# Mutations in a minibinder against a DUF1949 domain-containing protein

The target was a DUF1949 domain-containing protein from Pseudomonas aeruginosa.

Target sequence: DVYKRQRFACAFADHALLKARSLALGASVAAEDYGADGVVLTLELPVARFEALQALLVDLSRGQVRLQRLDA

Starting binder: SEREELRFLFRLYNAFIDRYVERLIEEVRRAREQNPDQAPDPDELRDRLLAGVGKAFAEVVREVLEAEEPYTPEEMRQLLQERLAEAMREALQ

This is the structural model for those sequences.
């Protein structure tokens, strides 16, 4: 499997759910950064799973969360 | 500081999820294996529990960070435990 780094920012209220669902789709967490407004998760995710996770995050966050692929 | 308060609250929040939410889901999963038609779907229940406790966590973070007088660590721990436990009970109804 080819893995790429992905990142998303989410509200505190959504953090645990979105993280659990990311892990269920095969992601692993490379970093979590907490701020006053929420959490930024950096993930390693199979390339084949990007579209599925993107759709899931958008659905569960009501459009507030999008994956950003990191080119490194 | 605000960063230290967030780190402390997150540490407690993650511990609550591991100790209470995930333990319950493990029990439900085992019960479903024995009686599939009588136990709730563990994945749907986990989603509901995590959404509920997540909302309560966000409210506690806001209350702590916006407070006119700072919470002590013991006050933060007590507030968070009470709110997460209540949210979990409500999600289980």
């Amino acid at each position: 499997d080819v893995y790429k780094r992905q990142r998303f920012a989410c509200a505190f209220a959504d953090h645990a759910l979105l993280k659990a669902r990311s892990l269920a789709l095969g992601a692993s967490v490379a970093a979590e950064d907490y701020g006053a407004d929420g959490v930024v998760l950096t993930l390693e995710l199979p390339v084949a799973r990007f579209e599925a996770l993107q759709a899931l995050l958008v659905d569960l966050s009501r459009g507030q969360v999008r994956l950003q692929r990191l080119d490194a | 500081s605000e960063r230290e308060e967030l780190r402390f609250l997150f540490r407690l929040y993650n511990a609550f999820i591991d100790r209470y939410v995930e333990r319950l889901i493990e029990e439900v999963r085992r019960a479903r294996e024995q009686n599939p038609d009588q136990a709730p779907d563990p994945d749907e229940l986990r989603d509901r529990l995590l959404a509920g406790v997540g909302k309560a966590f966000a409210e506690v973070v806001r209350e702590v960070l916006e407070a006119e007088e700072p919470y002590t660590p013991e006050e933060m721990r007590q507030l968070l435990q009470e709110r997460l436990a209540e949210a979990m009970r409500e999600a289980l109804q």

All structures and effects described here were computed from models of the binding interface, and none was measured.

Step 1. The mutation F10→M was made in the binder's first helix, where F10 lay against the target's F12, H15, Y34 and V39. The predicted affinity was classed as improved. M10 kept the contacts with F12 and Y34 but gave up H15 and V39, while the binder's Y13 came to rest on the target's A16. A flexible hydrophobic chain may have fitted this aromatic patch more easily than a rigid ring, letting the helix settle against the target. The variant became the parent, the design on which further mutations were made.

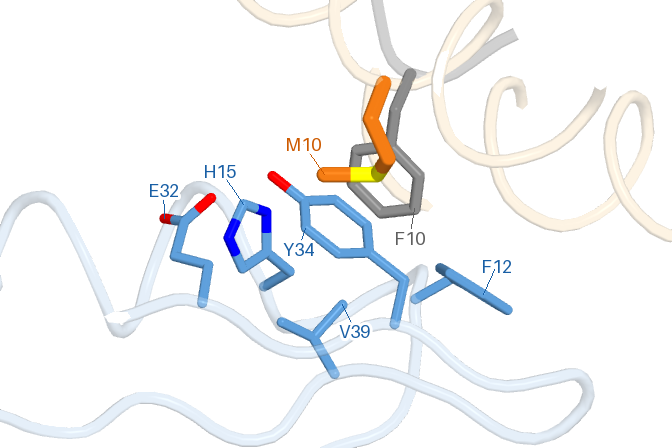
F10→M is shown with the old side chain in gray, the new one in orange and target residues F12, H15, E32, Y34 and V39 in blue. In every panel, a dashed line is a polar contact in that particular model; only those that persist from model to model count as bonds in the text.

Step 2. M10→F was combined with G52→A in the second helix. M10 had rested on the target's F12 and Y34, whereas G52 had no lasting contact. Within the binder, the pair of changes decreased the predicted affinity for the target. F10 regained H15 and V39, and A52 stayed clear of the target. The loss agreed with step 1 in suggesting that fit mattered more at position 10 than breadth of contact, although a contribution from G52→A could not be excluded. The parent was retained.

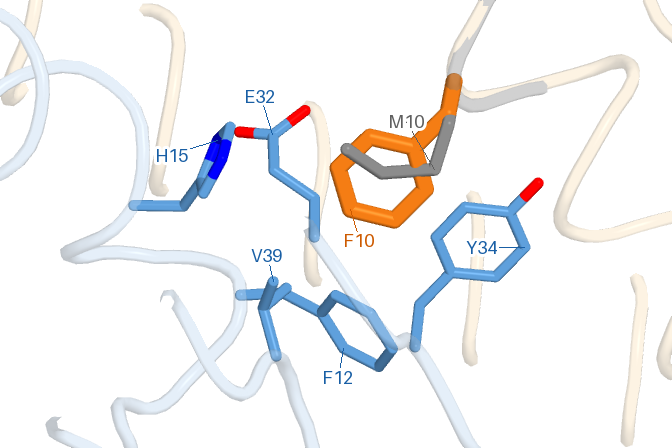
M10→F is shown beside target residues F12, H15, E32, Y34 and V39.

Step 3. R7→A and E22→F replaced two charged residues of the first helix, neither in steady contact with the target. When introduced into the parent, they had no clear effect on predicted binding. A7 made no regular contact, and F22 only grazed the target's A20. Elsewhere, the binder's L65 met the target's A36, and the binder's R46 drew near the target's R21, another positive charge. A little extra packing may have been offset by repulsion, or both may have been negligible. Neither mutation was kept.

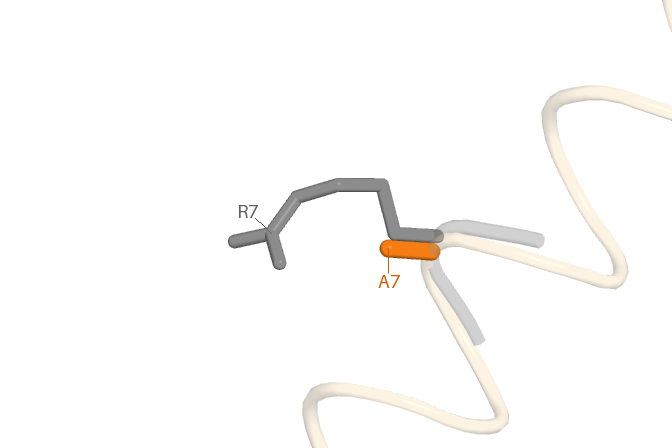
R7→A is shown, with no target residue near enough to be drawn.

Step 4. K55→E in the second helix was paired with E75→Q in the third. K55 had brushed the target's A13, and E75 had no stable partner on the target. The prediction for this pair was essentially unchanged binding. E55 brushed A13 just as lightly, and Q75 remained out of contact. Alanine offers no charged group to pair with, which probably explained the tolerance of a charge reversal beside it. The parent stood.

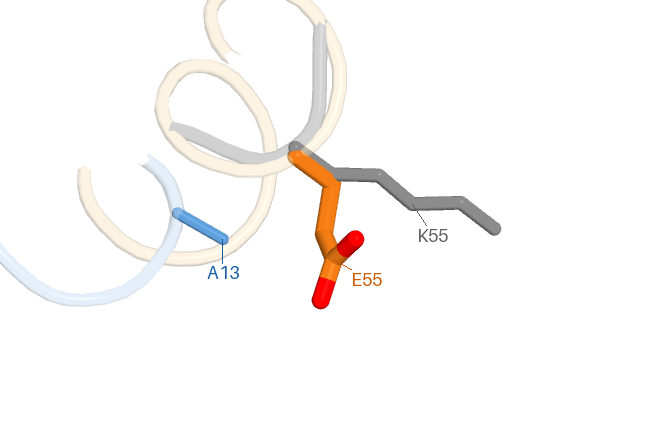
K55→E is shown next to the target's A13.

Step 5. E27→R reversed a charge in the first helix, at a position with no sustained target contact. The predicted affinity was classed as unaltered. R27 likewise found no partner, so the sign of the charge here seemed to matter little to the interface. The mutation was set aside.

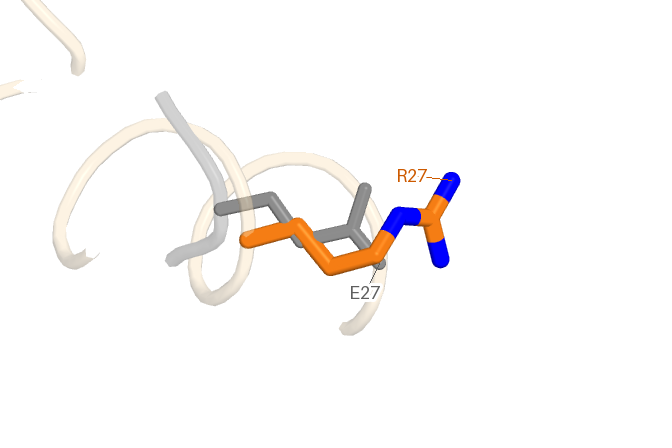
E27→R is shown, with no target residue within drawing range.

Step 6. R3→A in the first helix accompanied D47→R in the second. R3 had only skimmed the target's Y34, while D47 had lain against L17 and formed a salt bridge with R21. Together, the changes sharply decreased the binder's predicted affinity for the target. The variant could not be placed on the target with confidence, so no new contacts could be assigned. The likelier cause was D47→R, which exchanged an attraction to R21 for a probable repulsion and demanded room for a longer side chain. Neither mutation was examined alone, however, and both were discarded.

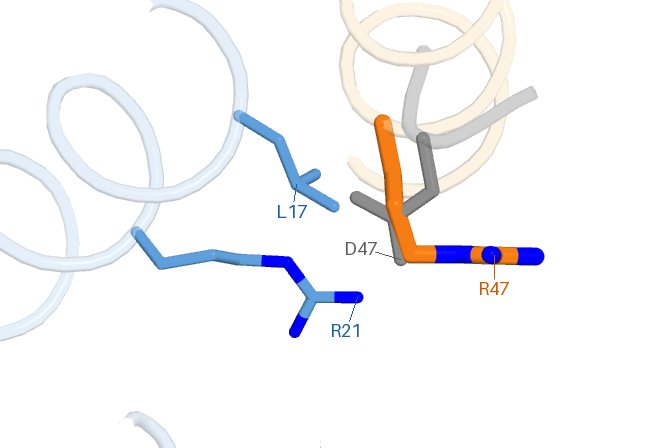
D47→R is shown with the target's L17 and R21.

Step 7. N14→Q in the first helix was made together with M76→I in the third. N14 had made only glancing contact with the target's H15, K19 and E32, and M76 had no steady contact. When introduced into the parent, the mutations improved predicted binding. Q14 formed a hydrogen bond with the target's K19, while I76 remained away from the interface. Glutamine carries the same amide as asparagine on a chain one methylene longer, which plausibly brought its oxygen within reach of the lysine's amino group. An indirect effect of I76 could not be ruled out. Both mutations were carried forward in the new parent.

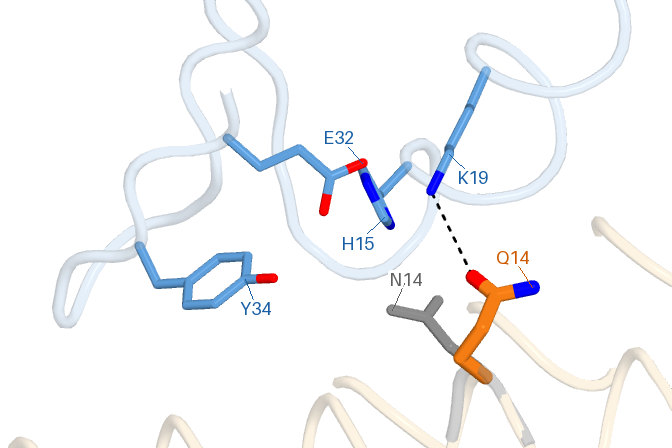
N14→Q is shown among target residues H15, K19, E32 and Y34.

Step 8. E22→F was next examined alone, again replacing a glutamate that did not regularly touch the target. The models indicated that it did little to binding. This time F22 made no steady contact, and the binder's R46 once more approached the like-charged R21 of the target. An added aromatic ring apparently offered nothing without a surface to cover. The parent was unchanged.

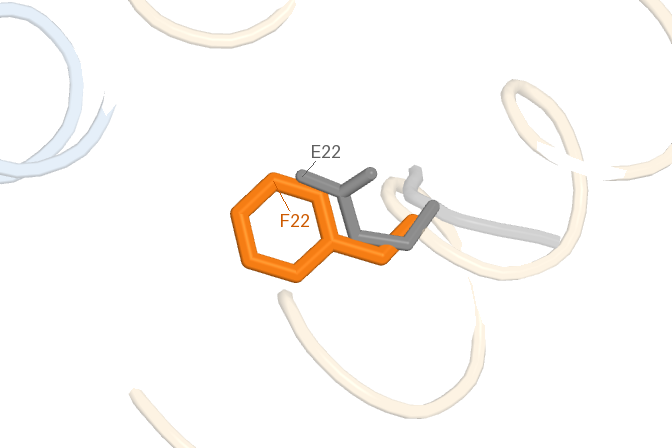
E22→F is shown, with no target residue close enough to appear.

Step 9. R32→H altered a residue late in the first helix that had no persistent contact with the target. The predicted affinity was classed as about the same. H32 also stayed off the target, so shortening the side chain and removing most of its charge presumably cost no interaction there. R32 was retained.

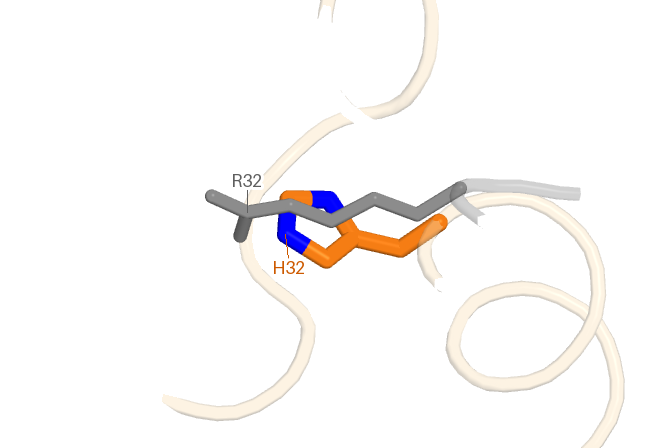
R32→H is shown, with no target residue lying near enough to include.

Step 10. R46→Q and K55→E removed two positive charges from the second helix. R46 had no steady target contact in the parent, and K55 lightly touched the target's A13. Within the binder, these changes did not appreciably alter the predicted affinity. Q46 just reached the target's A20, and E55 kept the faint contact with A13. Although R46 had approached the target's R21 in the E22→F variants, this result gave no sign that it was a burden in the parent. Neither mutation was adopted.

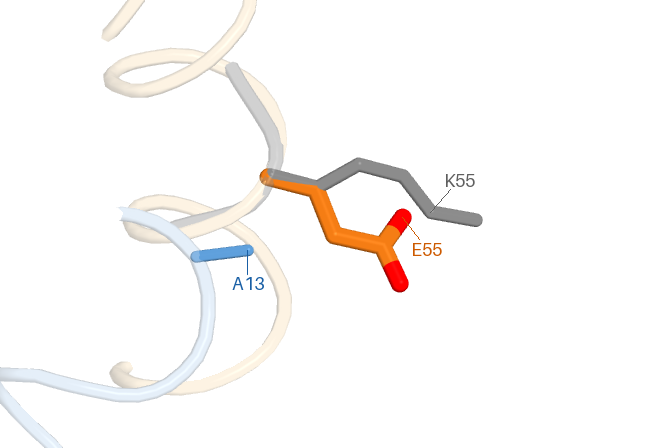
K55→E is shown beside A13 of the target.

Step 11. K55→E was then paired with R77→E in the third helix. K55 had only its marginal contact with the target's A13, and R77 had no consistent contact. When introduced into the parent, the two reversals had no evident effect on predicted binding. E55 still skimmed A13, and E77 engaged nothing on the target. Making the binder more negative seemed of little use when the new charges had no partners. The parent was kept.

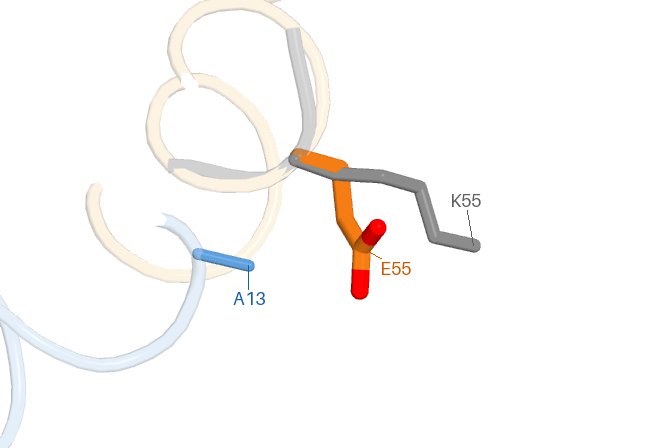
K55→E is shown together with the target's A13.

Step 12. M10→Q in the first helix was combined with A58→S in the second. M10 had packed against the target's F12 and Y34, and A58 against F12 and A13. The prediction for this pair was greatly reduced binding. The models gave no reliable arrangement of the complex from which to read contacts. Both mutations put polar groups beside F12, where an amide or hydroxyl would probably shed water without gaining a hydrogen bond in return. Their separate shares of the loss were unknown, and both were dropped.

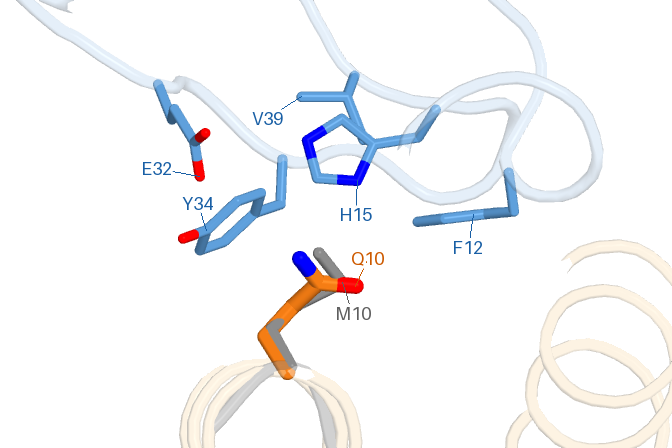
M10→Q is shown with the variant superimposed on the parent's pose, near target residues F12, H15, E32, Y34 and V39.

Step 13. Y20→N and R32→H changed two residues of the first helix, neither of which held a contact with the target. The predicted affinity was classed as unaltered. N20 and H32 were equally uninvolved. In contrast to the polar substitutions of step 12, the loss of this large ring was tolerated, probably because it had covered no target surface. The mutations were not carried forward.

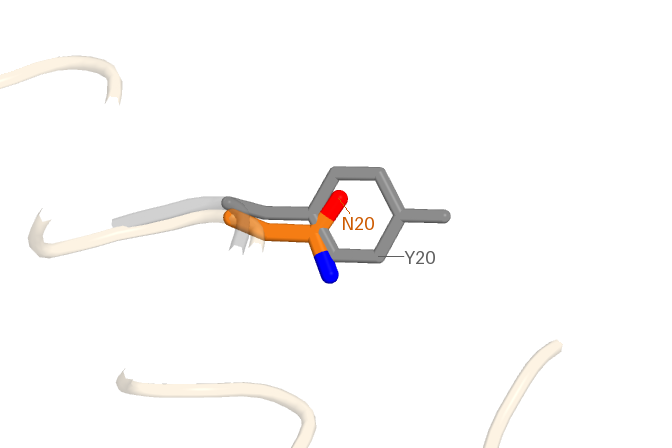
Y20→N is shown, with no target residue in range of the close-up.

Step 14. E26→R reversed another charge in the first helix, at a site without a stable target contact. Within the binder, the change left the predicted affinity much as it was. R26 gained no contact, and like its neighbor at position 27 it appeared to lie outside the binding surface. E26 was retained.

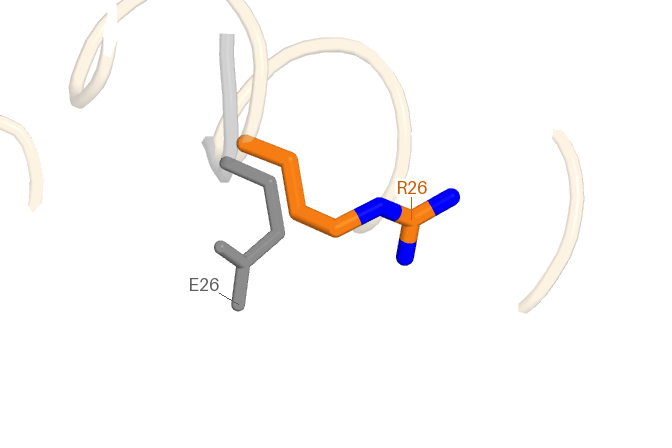
E26→R is shown, with no target residue sufficiently close to draw.

Step 15. L50→M was made in the second helix, where L50 sat against the target's A16 and L17. When introduced into the parent, it impaired predicted binding. M50 touched the same residues, so the contacts alone did not explain the loss. Branched leucine may have filled the space against this helical surface more snugly, and at a smaller cost in side-chain freedom. The advantage of methionine at position 10 thus did not extend to this site, and L50 was kept.

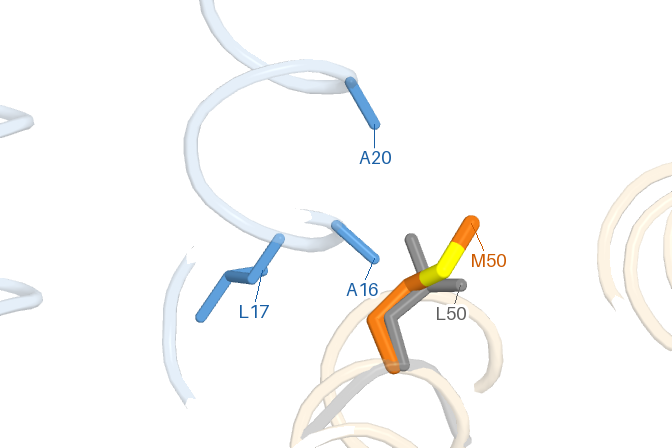
L50→M is shown against target residues A16, L17 and A20.

Step 16. E2→R and E27→R replaced two glutamates of the first helix, both lacking steady contact with the target. The models indicated little or no change in binding. Neither arginine reached a partner, which suggested that added positive charge away from the interface was as ineffective as added negative charge. The parent stood.

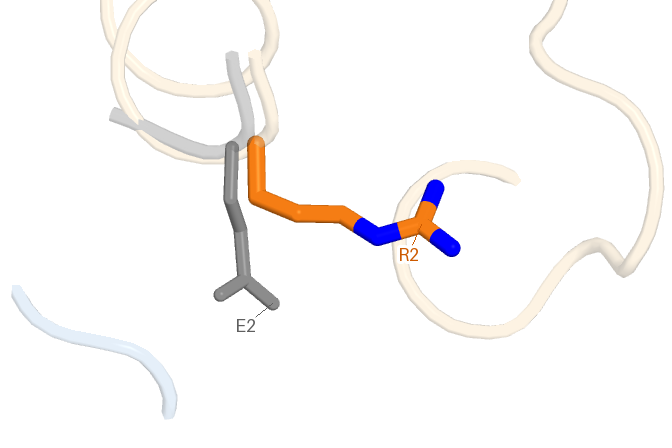
E2→R is shown, with no target residue near enough to be included.

Step 17. K55→E was made alone, replacing the lysine that grazed the target's A13. The predicted affinity was classed as unaltered. E55 made the same slight contact. This isolated result supported the reading of steps 4, 10 and 11, that position 55 lay at the rim of the interface and accepted either charge. The mutation was not kept.

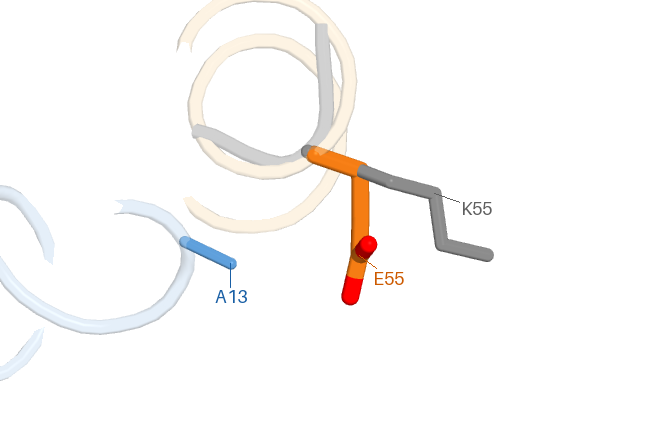
K55→E is shown alongside the target's A13.

The best design overall was the parent established in step 7, carrying F10→M, N14→Q and M76→I. It was predicted to bind better than the starting design, and its interface was modelled with confidence.

Final binder: SEREELRFLMRLYQAFIDRYVERLIEEVRRAREQNPDQAPDPDELRDRLLAGVGKAFAEVVREVLEAEEPYTPEEIRQLLQERLAEAMREALQ

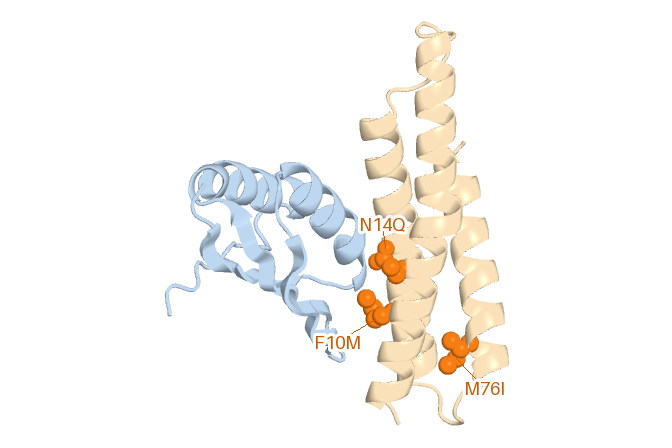
The whole final complex is shown with the target in pale blue, the binder in pale orange and the side chains that differ from the start as orange spheres.

Against this target, the predictions favored a hydrophobic surface gathered around the target's F12, supplied by the binder's L6, M10, F57, A58 and V61. L6 and M10 also reached the target's Y34, with L6 touching G35 and A58 touching A13. Position 10 did better with flexible methionine than with phenylalanine. The binder's Y13 and L50 covered the target's A16, and at position 50, which also met L17, leucine was preferred to methionine. The roles of L6, Y13, F57 and V61 were inferred from contacts alone, since none was mutated.

Beside this packing, the favored design had two polar anchors: an acidic residue at binder position 47 paired with the target's R21, and a glutamine at position 14 long enough to hydrogen-bond with the target's K19. The evidence for each came from a double mutation. On similarly paired evidence, the predictions argued most strongly against a positive charge facing R21 and polar side chains next to F12. Changes of charge or size at the rim or away from the interface brought no clear predicted gain.